Biochemist: The target is a Roadblock/LAMTOR2 domain-containing protein from Nitrospirota.

Target sequence: MPFSDILKEVVHGTEGALGALIVGLDGIPVEEYSVNKETDLQSMTVEFSSLLKEIEKGSQAAQLGTTREVTVIAEKAMIMLRRLNEEYFFVLIINPDGNFGKGRFLLRMSVPKLLKEF

Starting minibinder sequence: SSEAAREKAALAKIVRELIEEAKEKGAPKTVIRDQEESLDYPVGNPNAEDAVEQLKKMVSVLRDELA

A model of the two together, with the target as the first chain:
Amino acid sequence: MPFSDILKEVVHGTEGALGALIVGLDGIPVEEYSVNKETDLQSMTVEFSSLLKEIEKGSQAAQLGTTREVTVIAEKAMIMLRRLNEEYFFVLIINPDGNFGKGRFLLRMSVPKLLKEF
Amino acid sequence: SSEAAREKAALAKIVRELIEEAKEKGAPKTVIRDQEESLDYPVGNPNAEDAVEQLKKMVSVLRDELA
């Protein structure tokens, strides 16, 4: 199953989802899907990619090991960043009123499928 | 419905068994942990029909991993 179909499945299965991305640690998207083409999801992901690097640094410095998931709950969006492997993250972006729990569940179910596509 | 509730319980048992089988066969630890941590979501879902669909998705993931 190609990356685009998996991203679409997660987004369409999640009430309130705005889009999903697979990005490298440098913030460059490998694949993306958004419900609304006018939404600039990539610039939000670039900013949070930088933040994720700092979280990883802190986690390692505190001897907590590799960061697995990060959740940002903000006024205009909820964002879940989930590590796929050493290089890539899955990013799911949801409206504040969206179904975060279902989004997290579907995202986690997609990880093994995504890993088979690398 | 009571039929959906029975199916939910049966699928939850199947998921638990598949998780243990996947562990025994050396599936990646990140996959196993995600399944273990995610199981509470459908189990705790009061909508039994929705929970059944979610559990079926977990079964599919685990069977693909074991294939």

Structural biologist: All the structures and changes in binding we discuss are predictions, not measurements.

Biochemist: I'm deciding whether to order the P28A/D50E mutant. Does it bind better or worse than the starting binder?

Structural biologist: Better; predicted binding improves. Binder position 28, in a loop, makes no steady target contact as proline or alanine. On helix 3, D50 only grazes target K102, whereas E50 forms a salt bridge with it. Glutamate's extra reach is the likely explanation, though the substitutions aren't tested separately. Both go into the parent sequence, the baseline for comparison.

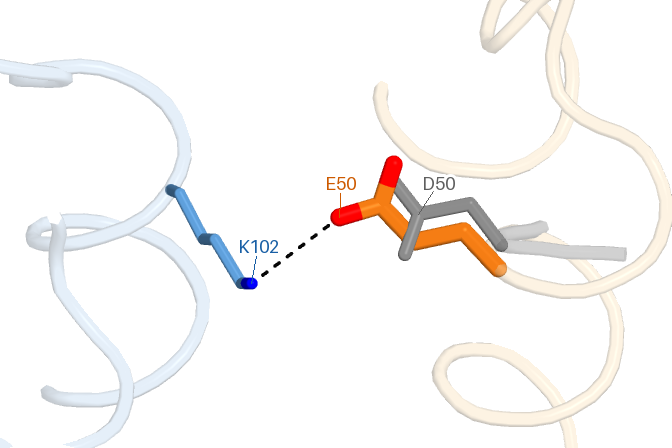
D50E beside target K102, with the old side chain gray, the new one orange and the target residue blue. Here and below, any dashes link polar atoms that lie close in one sampled model; the text follows the consensus of the predictions, so the two can differ.

Biochemist: After R33W/Y41Q, does the binder hold the target more or less avidly?

Structural biologist: Far less avidly, the prediction suggests. On the binder's helix 2, R33 rests against target R68 despite their like charges. Binder Y41 lies against target G101, K102 and F105 and hydrogen bonds to the K102 backbone. The mutant has no reliable bound structure, so I can't describe new contacts or divide the blame.

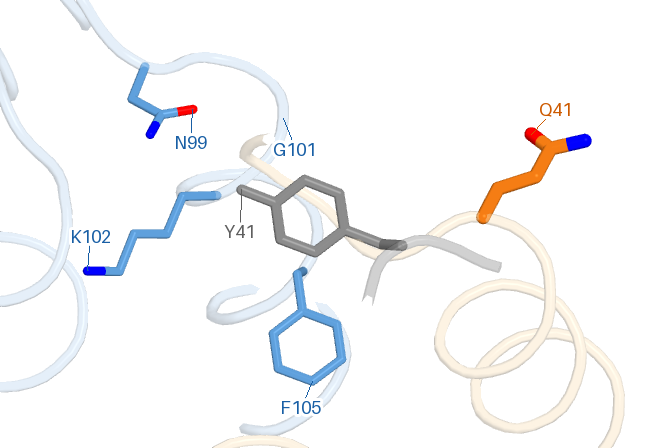
Y41Q, with the mutant laid onto the parent's pose, near target N99, G101, K102 and F105.

Biochemist: True or false: S38G would boost affinity.

Structural biologist: False; computed affinity falls sharply. S38 on binder helix 2 sits against target F105, while glycine only skims F105 and R108. Binder D34 also stops packing against target R108. Removing the side chain probably loosens the fit, and glycine's flexibility may weaken the helix.

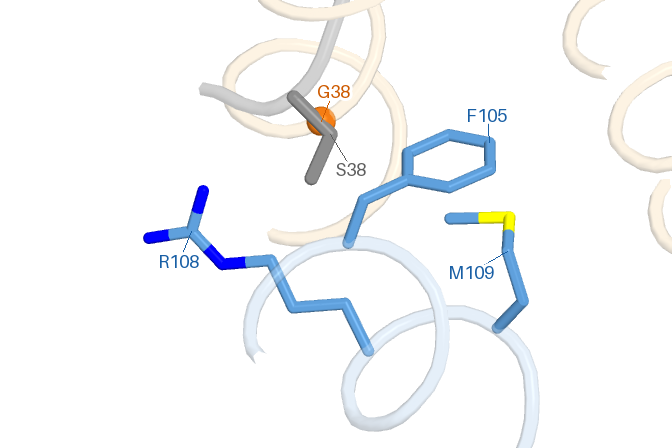
S38G with target F105, R108 and M109.

Biochemist: Gain, loss or no change from Y41W?

Structural biologist: A predicted loss. Tryptophan still covers target G101, K102 and F105, but lacks tyrosine's hydrogen bond to the K102 backbone. The larger ring may fit this surface less well; we can't assume the missing bond is the cause.

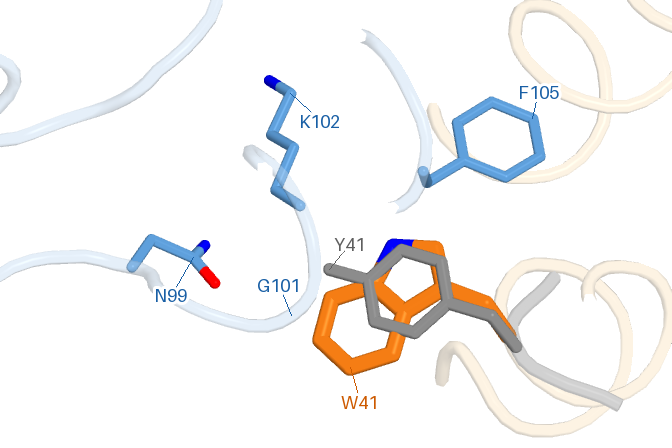
Y41W with target N99, G101, K102 and F105.

Biochemist: I'm worried E37M might wreck binding. Should I be?

Structural biologist: Binding is predicted to worsen, yes. E37 on binder helix 2 forms a salt bridge with target R68, while methionine leans on target R108 instead. That nonpolar contact apparently doesn't repay the loss of a charge pair in this arginine-rich patch.

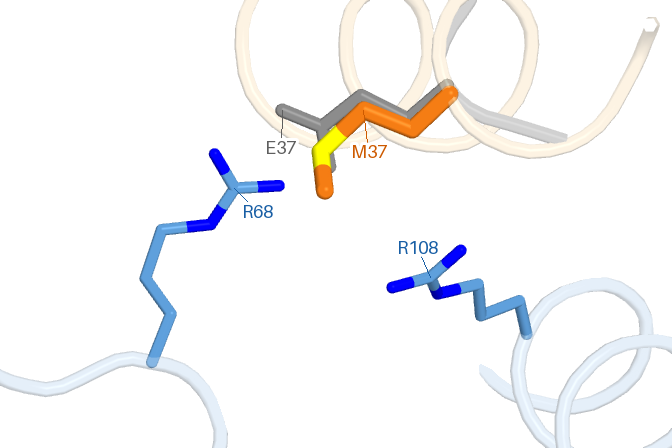
E37M with target R68 and R108.

Biochemist: Suppose I order R33Q/E37Y. Is it better or worse than the parent sequence?

Structural biologist: Much worse; modelled binding drops steeply. Binder Q33 replaces a like-charge contact with a hydrogen bond to target R68, and binder T30 now touches that arginine too. But Y37 only brushes target R108, and R68 loses its salt bridges to both binder positions 34 and 37. Those losses plausibly outweigh the new contacts.

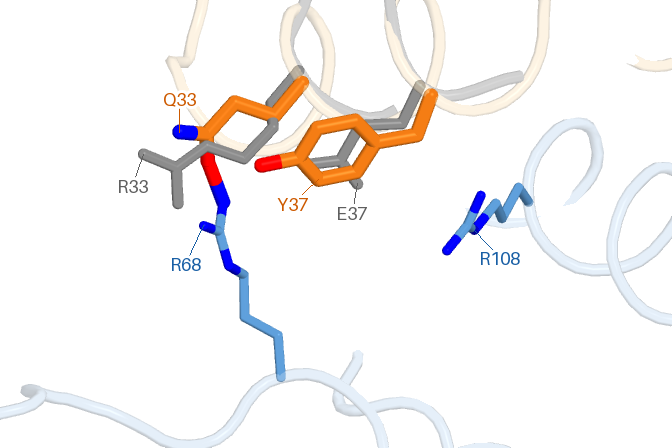
R33Q/E37Y with target R68 and R108.

Biochemist: Does Q35L make binding more or less avid?

Structural biologist: Much less avid, by prediction. Either side chain at this helix 2 position lies against target M109. Elsewhere, binder D34 loses its packing with target R108 and its proximity to target E69, while binder K57 approaches the like-charged target K113. Leucine would seem a good partner for methionine, and the local contacts don't explain so large a drop.

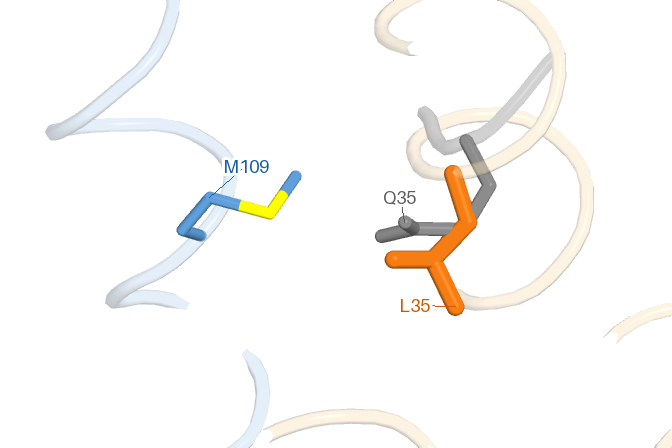
Q35L with target M109.

Biochemist: True or false: Q54L would raise affinity.

Structural biologist: True, predicted affinity goes up. On binder helix 3, both glutamine and leucine sit against target F105. The partner is unchanged, so the benefit probably comes from chemistry: leucine offers the aromatic ring a nonpolar surface, with no amide to pull away from water. Q54L joins P28A/D50E in the parent sequence.

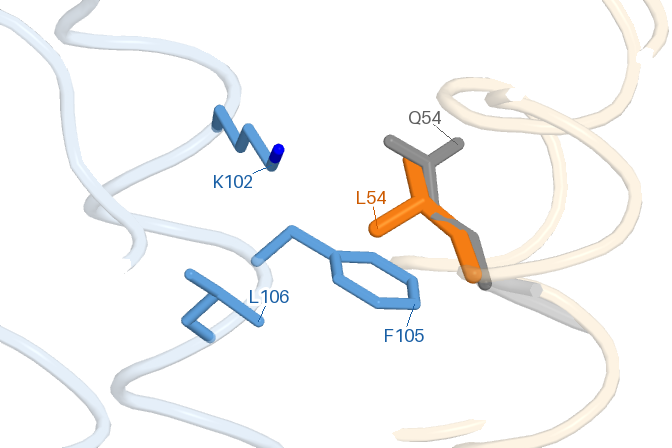
Q54L with target K102, F105 and L106.

Biochemist: Is R33W/S38P a gain, a loss or no change?

Structural biologist: A large computed loss. In the parent sequence, R33 meets target R68 and S38 meets target F105; the mutant can't be placed on the target with confidence. Proline lacks the backbone hydrogen bond donor a helix needs and may distort helix 2, but its effect can't be separated from tryptophan's.

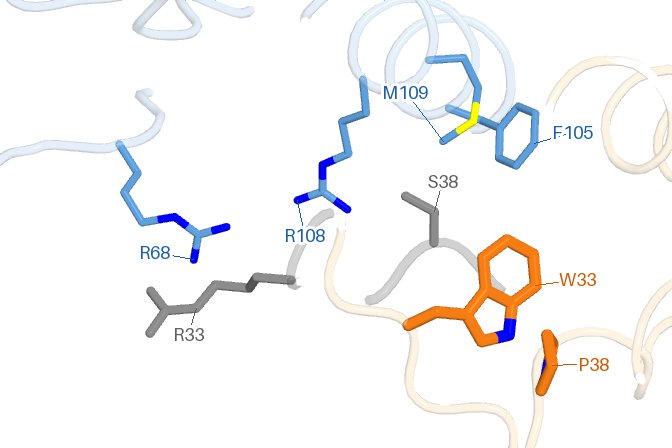
R33W/S38P, with the mutant laid onto the parent's pose, near target R68, F105, R108 and M109.

Biochemist: Should I worry about Y41Q on its own?

Structural biologist: Yes, binding is predicted to worsen greatly. In the current parent sequence, Y41 covers target G101, K102 and F105, with hydrogen bonds to target N99 and the K102 backbone. Glutamine keeps no lasting target contact. Binder T30 gains a hydrogen bond to target R82, but that seems a poor exchange for leaving this whole patch.

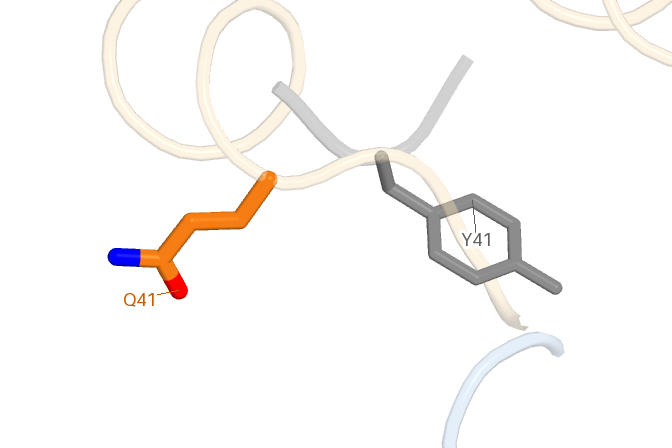
Y41Q, with the parent binder laid onto the new pose and no target residue close enough to draw.

Biochemist: I'm considering ordering M58Y/D64Y. Better or worse?

Structural biologist: Worse; expected binding drops. Both sit on binder helix 3. Y58 keeps methionine's partners, target F105 and M109, while Y64 rests on target P112 where aspartate only grazed target K116. The binder also shifts: its D34 gains salt bridges to target R104 and R108, and its T30 hydrogen bonds to target R68, but its V31 and R33 lose target P112 and R68, respectively. The added bulk may force a poorer seating, though I can't say which tyrosine is responsible.

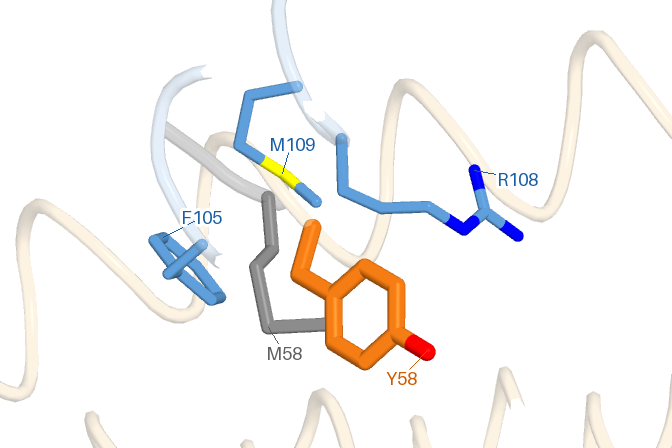
M58Y with target F105, R108 and M109.

Biochemist: With D34E/K57T, does it bind more or less avidly?

Structural biologist: Less avidly, in the prediction. D34 on binder helix 2 forms salt bridges with target R68 and R82; the longer glutamate pairs with R82 and R108 instead. On helix 3, K57 bridges to target E9 and touches L106, whereas threonine touches target M109. Losing the link to R68 may matter, but either substitution could carry the cost.

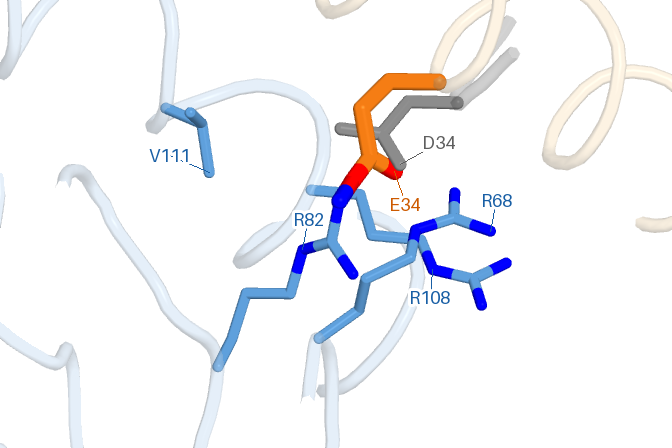
D34E with target R68, R82, R108 and V111.

Biochemist: True or false: K57I would boost affinity.

Structural biologist: False; predicted affinity stays about level. Isoleucine gives up the salt bridge to target E9 and the contact with L106, and settles against target M109. The bridge therefore looks dispensable, perhaps because nonpolar packing compensates. The parent sequence keeps K57.

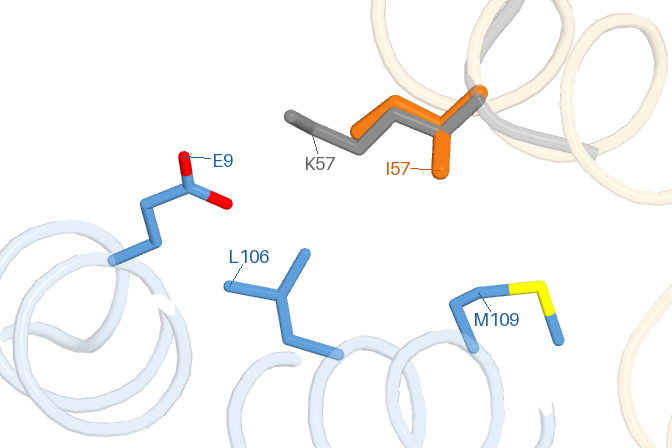
K57I with target E9, L106 and M109.

Biochemist: Gain, loss or no change from Y41E/L54M?

Structural biologist: Essentially no predicted change. Binder E41 still lies against target G101 and F105, though tyrosine's hydrogen bonds and K102 contact are gone. Binder M54 keeps leucine's contact with target F105 and adds K102. Unlike glutamine at 41, glutamate stays on the target here, and methionine may make up some of the difference, but neither is tested alone. The parent sequence stands.

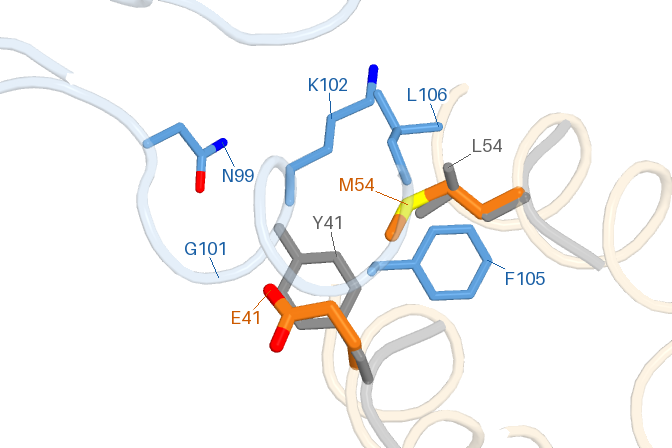
Y41E/L54M with target N99, G101, K102, F105 and L106.

Biochemist: I'm worried E50W/E65F might ruin binding. Should I be?

Structural biologist: Yes, it is predicted to be far weaker. On binder helix 3, W50 lies against target K102 without glutamate's salt bridge. F65 rests on target P112, where E65 only skimmed P112 and K116. Meanwhile binder V31 loses target P112, and binder D34 loses target R108. The missing charge pair and the disturbed packing could both contribute.

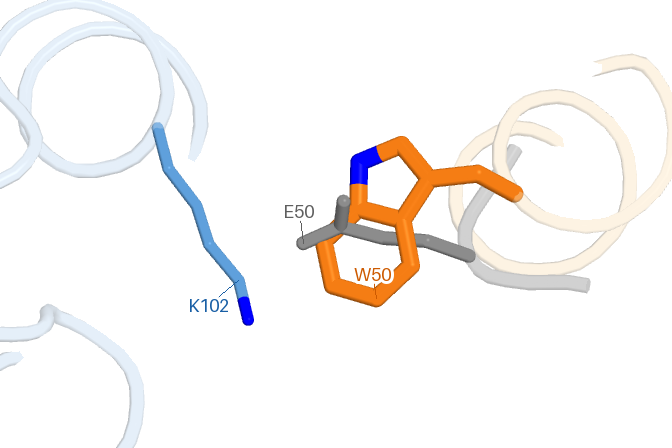
E50W with target K102.

Biochemist: If I order D34F/L54K, should I expect better or worse binding?

Structural biologist: Far worse, according to the prediction. No trustworthy bound arrangement emerges, so I can only reason from the old contacts. Phenylalanine can't reproduce binder D34's salt bridges to target R68 and R82, and lysine puts a charge where binder L54 meets target F105. Either could be damaging.

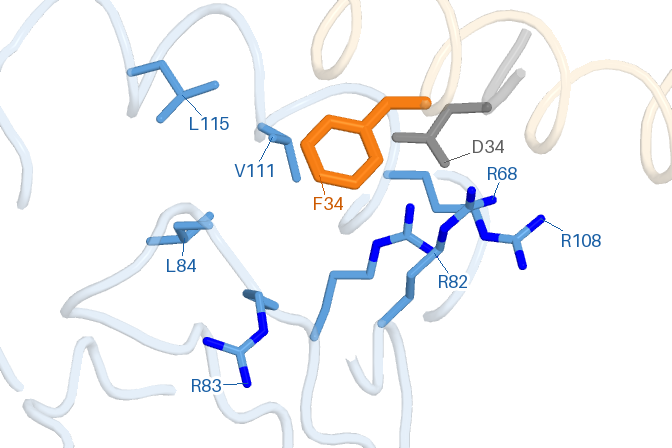
D34F with target R68, R82, R83, L84, R108, V111 and L115.

Biochemist: After V31F, is binding more or less avid?

Structural biologist: Apparently neither; computed binding looks about the same. Valine and phenylalanine at this helix 2 position both rest on target P112. Binder Q35 loses target M109, and binder Y41 loses its hydrogen bond to the target K102 backbone, with no clear net cost. The parent sequence keeps V31.

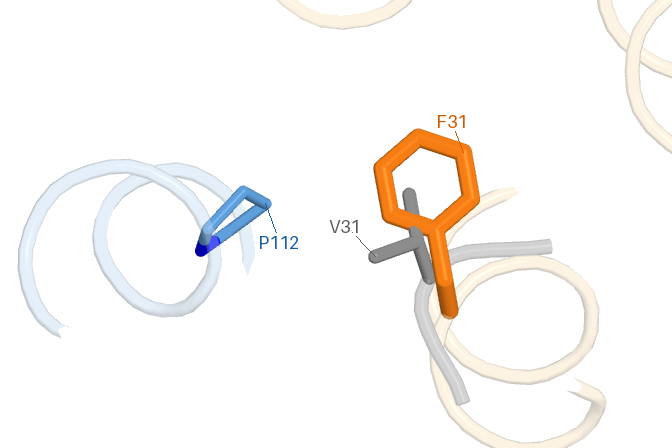
V31F with target P112.

Biochemist: Which sequence ranks best overall?

Structural biologist: The P28A/D50E/Q54L mutant, which is predicted to bind far better than the starting binder and has a confidently modelled interface.

Its sequence is: SSEAAREKAALAKIVRELIEEAKEKGAAKTVIRDQEESLDYPVGNPNAEEAVELLKKMVSVLRDELA

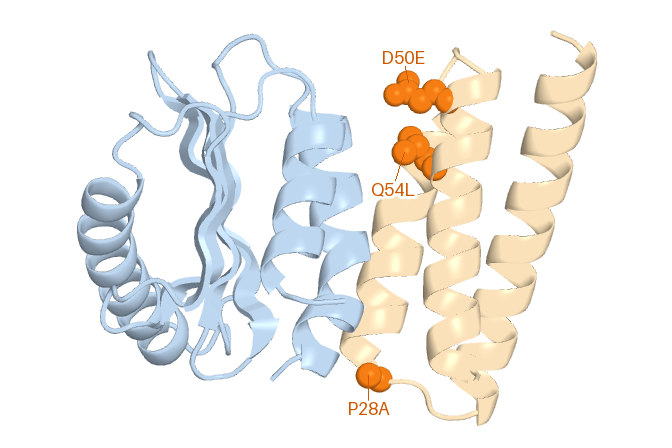
The whole final complex, with the target pale blue, the binder pale orange and the side chains that differ from the start as orange spheres.

Biochemist: So what does this target want from a binder?

Structural biologist: The predictions favor close packing around target F105 and M109, flanked by acidic side chains. Binder S38, Y41, P42, L54 and M58 surround F105, while binder Q35, M58 and V61 cover M109. Nonpolar leucine is preferred to glutamine at 54, but the same swap at 35 is strongly disfavored. At 41, tyrosine beats tryptophan and glutamine, although glutamate is tolerated alongside M54.

For the target's basic residues, the predictions favor binder D34 against R68 and R82, binder E37 against R68, and binder E50 against K102. Every mutant that removes one of those three charges ranks lower. Binder positions 31 and 57 are more forgiving, accepting phenylalanine and isoleucine, respectively, without benefit.

The predictions argue against glycine at 38. They also caution against proline there, lysine at 54, and aromatic bulk at 33, 34, 37, 50, 58, 64 or 65, though those warnings rest on paired substitutions.